Biochemist: This site on the ferric uptake regulation protein from Tannerellaceae is largely helical, with greasy side chains scattered among acids and bases. A binder must cover the grease without stranding the charges.

The target is: MTPDLYDFEKMKARFSRYLIEKGMRKTTERFMILDHICRIQGHFDVEMLHKQLDDDHFHVSRASIYNTIETLMDAHIVIRHQFTAQLVQYELHDAAATHHHAICSYCGAVKEIKDERLSDGVSRLRTPRFTYEYHSLYLYGICSKCKFRMAHRSKKSVAT

The starting minibinder is: SNLKMLDMALDQEEKKDYAYLIVIFLYKMKDGNFIVSVITEFLNKKTGETTVSIEISEYKTEREARRAVRRKMREARREVRRLIREVRRQ

This is the structural model for those sequences.
């Protein structure tokens, strides 16, 4: 038995408590969706999750997946990353707390940043009469591929 | 991964004084063994207190695991009935 399973079951218990406290319906569908999310390593989107559920023969509509993700975000179990206007991905909230993101503004490439100096800097922030619970940090710039492409676009070829 | 979910069992009830959820997952491991996971959540609405229980057990055959699912559901329901009686005494 792996320690990861106990941690996943604790997360399902957190979701159960949230549903009970809000008087929301507790369905096998919602727990199947969360179980599949718990086993994804990293970021996911609705299409990826829909495919994984279908591959396991659990027919779940995209609408149910969206609804469950919204509920999981309200419960602080899942976080949404709007990396660009065209790129939305999701991640387990607790996993997202271990890193930050760098995004290329030109092609949408996303890189994870693990640097404790960033986390330490945020932890030192103080706002009077306010208690921080979590944060997200997104750094926007240009990746090497795009920088190279732009440099070559500005050059003129020799006429032959 | 090492685990594939085979089935679930779920029981729930919400009343003015309490709410509960029992959910049981059945998994198959790559090594051929089976895992039964039981989550019981109980909310006492009079106090706002929550009781949570997580129990994980392993079995050699699917038949044994499925019998365990039924048995553990009965046991969890019995415990929930005990907790309901405690709420009513408050």
């Amino acid at each position: 038995m792996t320690p990861d399973l106990y941690d996943f079951e604790k997360m399902k218990a957190r979701f159960s408590r949230y549903l009970i406290e809000k008087g929301m319906r507790k369905t096998t569908e919602r727990f199947m969706i969360l179980d599949h999310i718990c086993r994804i390593q990293g970021h996911f989107d609705v299409e990826m999750l829909h495919k994984q559920l279908d591959d396991d023969h659990f027919h779940v509509s995209r609408a149910s997946i969206y609804n469950t993700i919204e509920t999981l975000m309200d419960a602080h179990i899942v976080i949404r990353h709007q990396f660009t206007a065209q790129l939305v991905q999701y991640e387990l909230h607790d996993a997202a707390a271990t890193h930050h993101h760098a995004i290329c503004s030109y092609c949408g490439a996303v890189k994870e940043i693990k640097d404790e100096r960033l986390s330490d800097g945020v932890s030192r922030l103080r706002t009077p009469r306010f208690t921080y619970e979590y944060h997200s940090l997104y750094l926007y710039g240009i990746c090497s591929k795009c920088k190279f492409r732009m440099a070559h676009r500005s050059k003129k070829s020799v006429a032959t | 991964s090492n685990l594939k979910m085979l089935d679930m069992a779920l029981d729930q009830e919400e009343k003015k004084d309490y709410a509960y959820l029992i959910v049981i997952f059945l998994y198959k491991m790559k090594d051929g063994n089976f895992i039964v996971s039981v989550i019981t959540e109980f909310l006492n609405k009079k106090t706002g207190e929550t009781t949570v229980s997580i129990e994980i057990s392993e079995y050699k055959t699917e038949r044994e695991a499925r019998r365990a699912v039924r048995r553990k559901m009965r046991e969890a329901r019995r415990e929930v009935r005990r907790l309901i009686r405690e709420v009513r005494r408050q």

Structural biologist: Its four strands lie against that surface. Every structure and binding verdict here is computed, not measured. Each candidate carries replacements in the binder and is compared with the parent, the best design so far.

Biochemist: Is p.Lys4Gln/p.Leu10Phe/p.Ile39Val predicted to bind worse than the start?

Structural biologist: Yes, far worse. In the parent, Leu10 rests on target Thr27 and Thr28, Ile39 covers target Glu9, Lys12 and Ala13, and Lys4 only grazes the target. The candidate has no reliable placement, so the cause is unresolved.

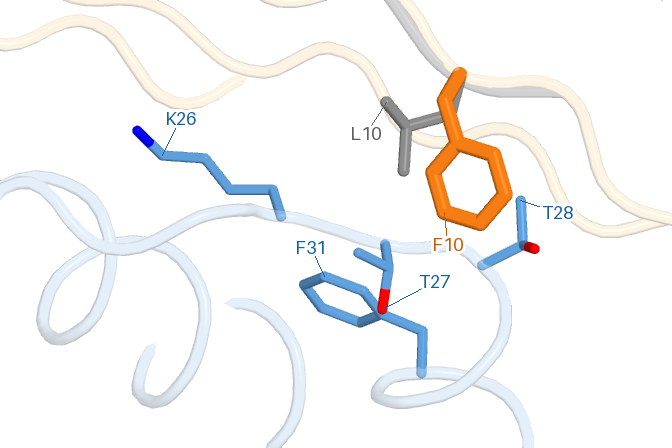
p.Leu10Phe overlaid on the parent's pose near target Thr27, Thr28 and Phe31, with the old side chain gray, the new one orange and target residues blue. Here and below, any dashes link polar atoms that lie close in one sampled model; some don't hold up in repeat predictions, and the text doesn't count them.

Biochemist: How should p.Met5His/p.Leu10Met/p.Gln12Phe rank?

Structural biologist: Above the parent in predicted binding, so it takes over. His5 keeps target Met32 but loses methionine's contacts with Asp35 and Phe58. Flexible Met10 reaches target Phe31 as well as both threonines. Phe12 trades a hydrogen bond to the target's Lys26 backbone for contact with Met24. Better nonpolar coverage may explain the gain, though no replacement is isolated.

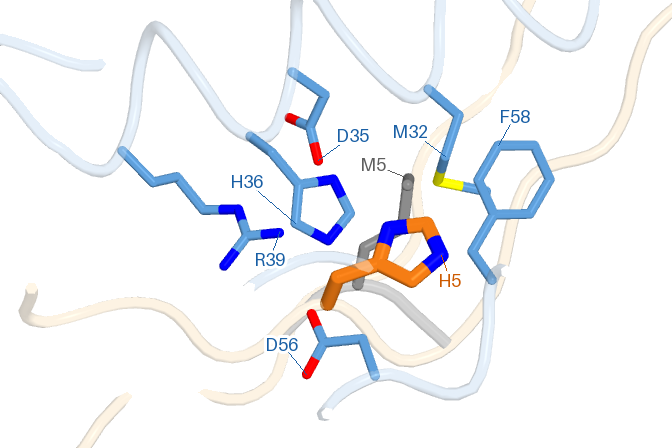
p.Met5His beside target Met32, Asp35 and Phe58.

Biochemist: Tell me if p.Glu41Ala/p.Leu43Arg/p.Ile84Glu compromises predicted binding.

Structural biologist: It strengthens it, giving a new parent. Ala41 surrenders a hydrogen bond to target Ser16 and a salt bridge to Arg17. Arg43 keeps leucine's contact with target Ile20 and adds a salt bridge to Glu21. Binder Thr50 gains hydrogen bonds to target Arg17 and Glu21, and binder Val52 meets Ala13, so the benefit may be partly indirect. Position 84 stays off the interface.

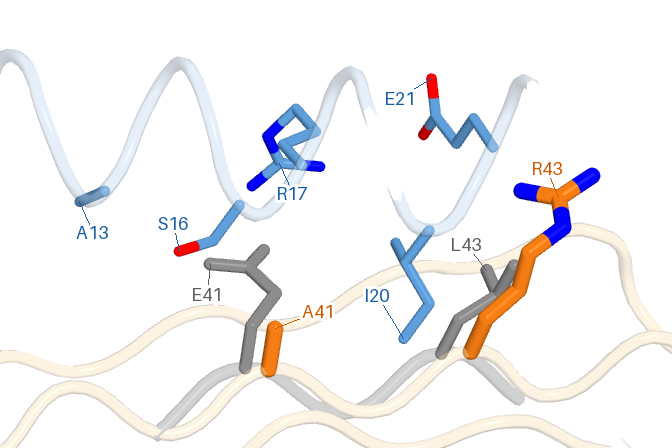
p.Glu41Ala/p.Leu43Arg with target Ser16, Arg17, Ile20 and Glu21.

Biochemist: Is p.Leu21Lys/p.Ala41Asp/p.Phe42Leu expected to be a stronger binder?

Structural biologist: No, far weaker, with no trustworthy pose. The parent's Leu21 lies against target Ser16 and Phe31, where burying a lysine could be costly. Binder positions 41 and 42 only skim target Ile20, but may share the blame.

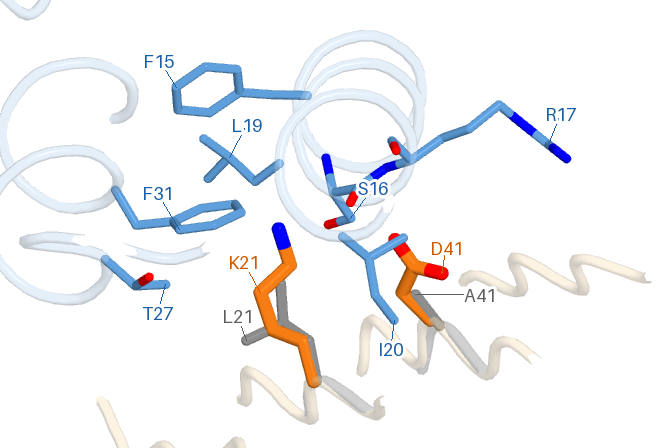
p.Leu21Lys/p.Ala41Asp overlaid on the parent's pose near target Ser16, Ile20 and Phe31.

Biochemist: Is p.Tyr20Trp/p.Ile35Trp/p.Ile39Tyr worse in the predictions?

Structural biologist: Yes, worse. Binder position 20 stays marginal, and Tyr39 adds a hydrogen bond to target Glu9. But Trp35 leaves target Leu5 for Met1, and binder Ile56 also loses Leu5. The larger rings may disturb that hydrophobic cluster.

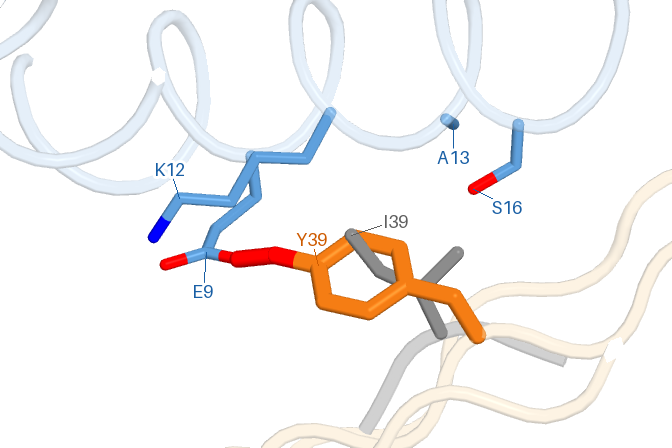
p.Ile39Tyr with target Glu9, Lys12 and Ala13.

Biochemist: Where does p.Phe12Leu/p.Glu14Ile/p.Phe25Ser rank?

Structural biologist: Far below the parent, with no dependable predicted complex. The parent's Phe12 covers target Met24 and Thr27, its Phe25 spans target Lys12, Phe31 and Asp35, and its Glu14 is peripheral. Removing both rings plausibly strips away too much nonpolar surface.

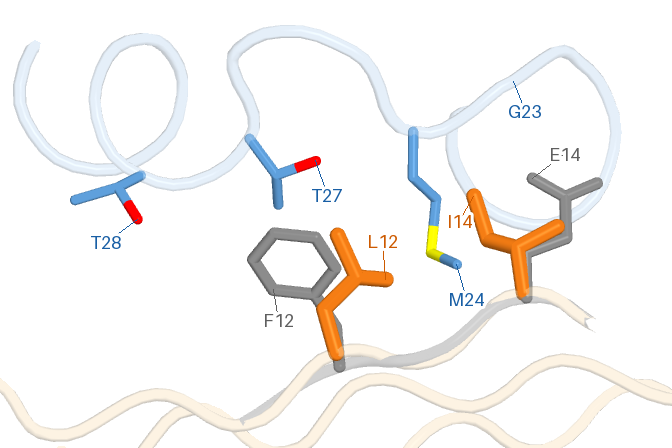
p.Phe12Leu/p.Glu14Ile overlaid on the parent's pose near target Gly23, Met24 and Thr27.

Biochemist: Does p.Ser1Tyr/p.Phe12Tyr/p.Ile39Tyr compromise binding?

Structural biologist: Yes, severely, as modelled. Tyr1 gains target Gln41 and Tyr39 again bonds to Glu9, but Tyr12 loses the phenylalanine's hold on Met24 and Thr27. Binder Leu3 and Tyr27 also slip off target Leu5. The new contacts apparently cannot repay those losses.

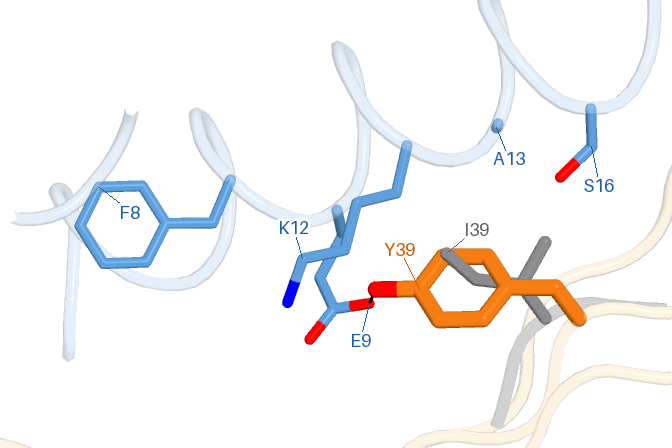
p.Ile39Tyr among target Phe8, Glu9, Lys12 and Ala13.

Biochemist: Is p.Leu3Phe/p.Tyr27Phe/p.Ser37Asn predicted to be stronger?

Structural biologist: No, much weaker. Phe3 adds target Phe8 to its Leu5 contact, and Asn37 preserves serine's hydrogen bond to target Glu9. Binder Phe27, however, lacks the hydroxyl that bonded to target Lys12 and Asp35, which is the likeliest cost.

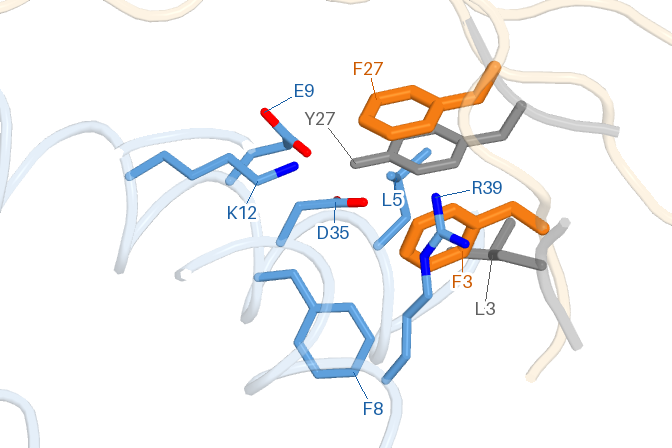
p.Tyr27Phe/p.Leu3Phe with target Leu5, Phe8, Lys12 and Asp35.

Biochemist: Is p.Ser1Asn/p.Glu14Asp/p.Val23Ile a worse binder?

Structural biologist: No, it is predicted to be about equivalent, and the parent stays. Asn1 remains marginal, Asp14 sits more firmly against target Met24, and Ile23 keeps valine's contact with target Phe31. These conservative changes appear to be tolerated.

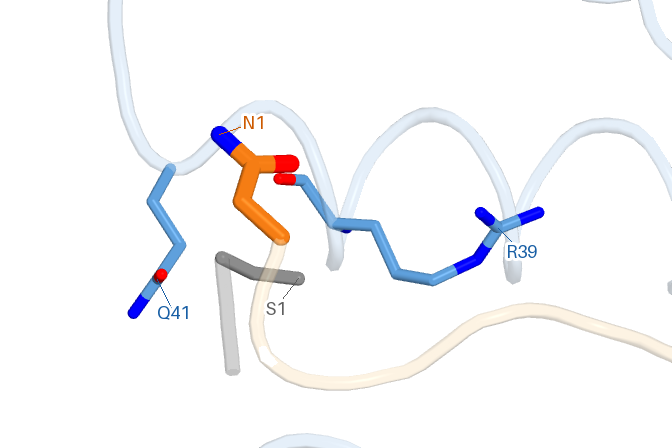
p.Ser1Asn near target Arg39 and Gln41.

Biochemist: How does p.Tyr27Lys/p.Ser37Arg/p.Ile54Arg rank in predicted binding?

Structural biologist: Far below the parent, without a credible pose. It replaces Tyr27, the Ser37 that bonds to target Glu9, and the Ile54 lying over target Glu9, Lys10 and Ala13. Long cations might seem suited to Glu9, but they could crowd one another and repel the target's lysines.

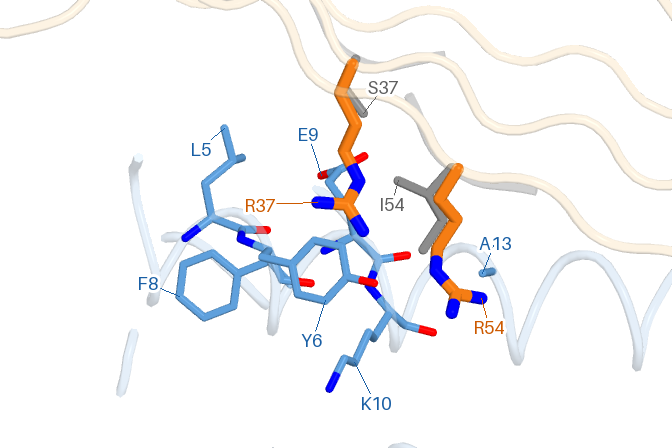
p.Ile54Arg/p.Ser37Arg overlaid on the parent's pose near target Glu9, Lys10 and Ala13.

Biochemist: Tell me whether p.Glu14Gln/p.Tyr27Arg/p.Ile56Phe harms binding.

Structural biologist: It does in the prediction, badly, and no placement is convincing. Binder Glu14 is peripheral, but Ile56 fits against target Leu5, Tyr6 and Glu9, where a ring may be too bulky. Arginine probably cannot copy Tyr27 in partnering both an acid and a base.

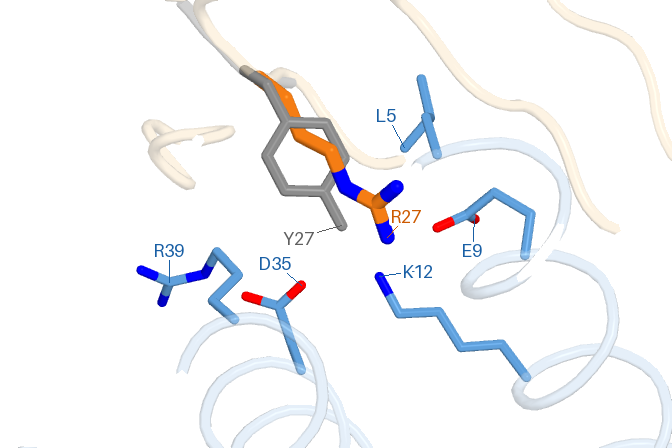
p.Tyr27Arg overlaid on the parent's pose near target Leu5, Lys12 and Asp35.

Biochemist: Is p.Met10Tyr/p.Phe25Tyr/p.Ile39Leu stronger?

Structural biologist: No, it is computed to be far weaker. Leu39 keeps isoleucine's partners, but both new tyrosines lose their nonpolar contact with target Phe31, although Tyr25 hydrogen-bonds to its backbone. That suggests Phe31 is better served by hydrophobic cover.

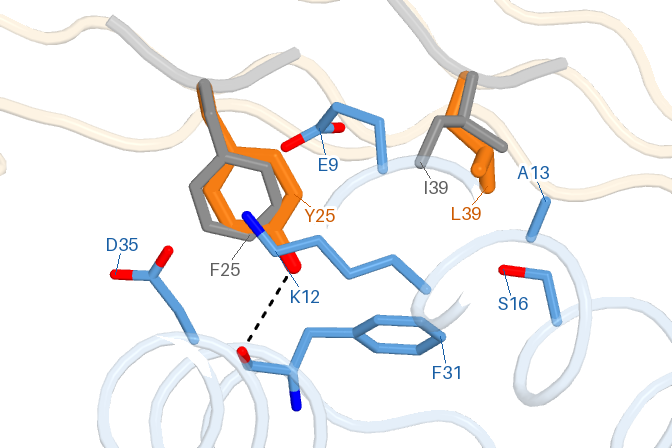
p.Phe25Tyr/p.Ile39Leu with target Lys12, Ala13, Phe31 and Asp35.

Biochemist: Is p.His5Arg/p.Arg43Leu/p.Glu58Lys expected to bind worse?

Structural biologist: No, about equally, so it is not carried forward. In the current parent, His5 hydrogen-bonds to target Asp35. Arg5 makes that a salt bridge and keeps Met32, but approaches the target's like-charged Arg39. Leu43 retains target Ile20 while losing the Glu21 bridge, and binder position 58 makes no lasting contact. The effects may cancel, or each may be small.

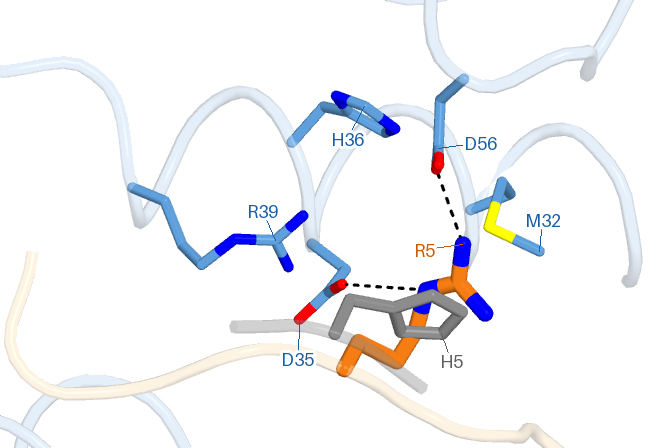
p.His5Arg with target Met32, Asp35 and Arg39.

Biochemist: Where should p.Val23Ala/p.Tyr27Phe/p.Ile39Tyr be placed?

Structural biologist: Far beneath the parent in predicted binding. Ala23 hardly reaches target Phe31, Phe27 loses Leu5 and the bonds to Lys12 and Asp35, and Tyr39 loses Ala13. Binder Leu3 and Ile35 also leave target Leu5, suggesting a broad loosening.

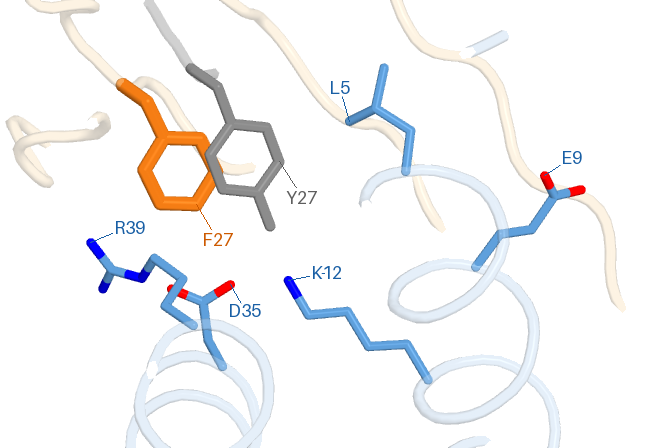
p.Tyr27Phe with target Leu5, Lys12 and Asp35.

Biochemist: Does p.Met8Pro/p.Phe42Met/p.Ile54Val compromise binding?

Structural biologist: No, predicted binding is intact, though the parent remains. Pro8 keeps methionine's contacts with target Thr28 and Met32, and Met42 stays marginal. Shorter Val54 largely withdraws from target Glu9, Lys10 and Ala13. New hydrogen bonds from binder Leu3 and His5 to target Arg39 may compensate.

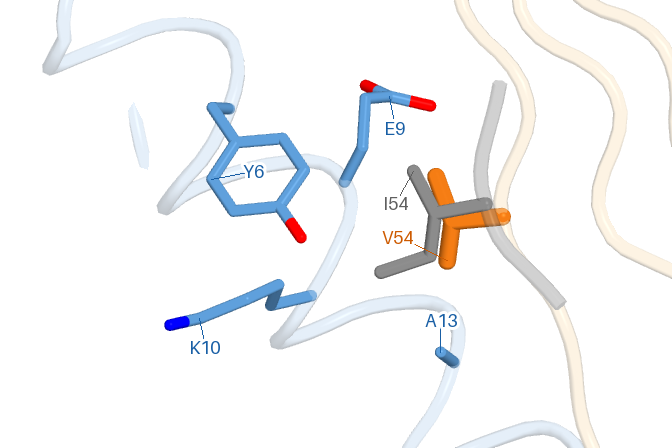
p.Ile54Val near target Glu9, Lys10 and Ala13.

Biochemist: Is p.His5Asp/p.Ser37Lys/p.Phe42Met a stronger binder?

Structural biologist: No, it is predicted to be much weaker, and its position is uncertain. Met42 has just appeared without net harm, so suspicion falls on the others. Asp5 would face the target's negative Asp35, and Lys37 may not fit where serine meets target Glu9.

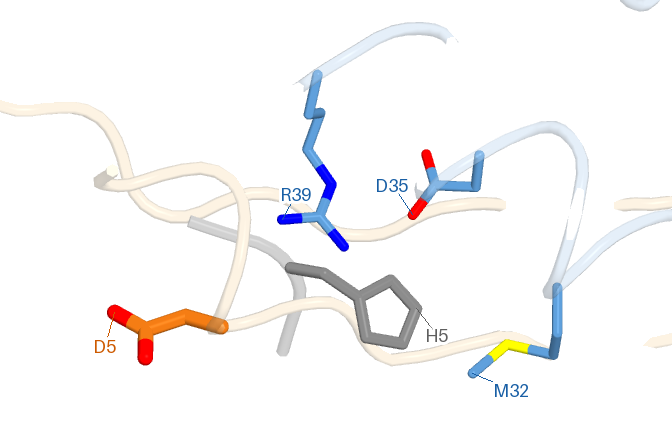
p.His5Asp overlaid on the parent's pose near target Met32, Asp35 and Arg39.

Biochemist: Is p.Glu13Lys/p.Leu21Ile/p.Tyr27Val modelled as worse?

Structural biologist: Yes, far worse. Lys13 loses a faint touch on target Met24, and Ile21 loses leucine's contact with target Phe31. Val27 makes no steady contact, presumably being too short, and binder Leu3 and Ile56 lose target Leu5.

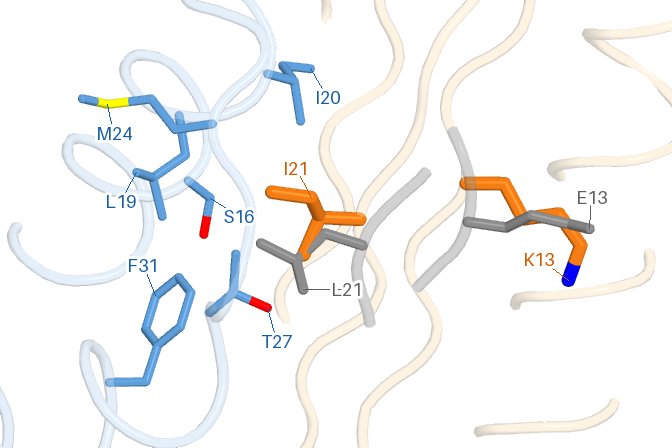
p.Leu21Ile/p.Glu13Lys with target Ser16, Ile20, Met24 and Phe31.

Biochemist: Which design is best overall?

Structural biologist: The one carrying p.Met5His/p.Leu10Met/p.Gln12Phe/p.Glu41Ala/p.Leu43Arg/p.Ile84Glu. It is predicted to bind far better than the start, with a confidently modelled interface.

Its sequence is: SNLKHLDMAMDFEEKKDYAYLIVIFLYKMKDGNFIVSVITAFRNKKTGETTVSIEISEYKTEREARRAVRRKMREARREVRRLEREVRRQ

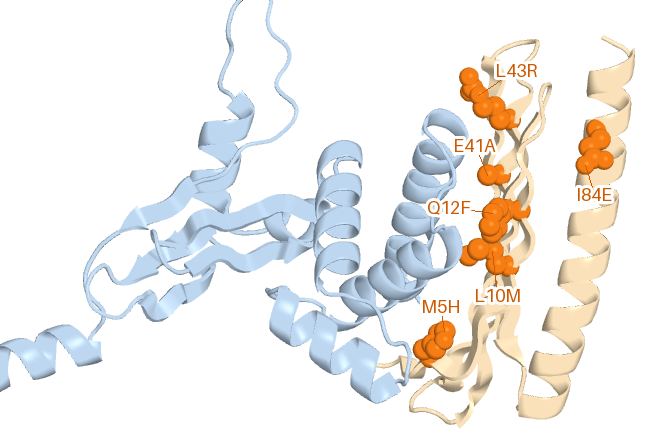
The whole final complex, with the target pale blue, the binder pale orange and side chains that differ from the start as orange spheres.

Biochemist: What does this target want from a binder?

Structural biologist: The predictions favor hydrophobic cover in two areas. Binder Met10, Leu21, Phe25 and valine or isoleucine at 23 surround target Phe31, with Phe12 nearby on Met24. Binder Leu3, Ile35 and Ile56 gather around target Leu5.

Between them, the favored binder residues are Tyr27, bonding to target Lys12 and Asp35, small polar Ser37 at target Glu9, and Ile39 over target Lys12 and Ala13. Histidine or arginine at binder position 5 suits target Asp35. Binder Arg43 and Thr50 engage target Glu21, although that salt bridge appears dispensable.

Since replacements always come in groups, the cautions are inferences. Avoid replacing binder Tyr27, uncovering target Phe31 or Leu5, and putting tyrosine at binder position 39, an acid at 5, or a long cation at 21 or 37.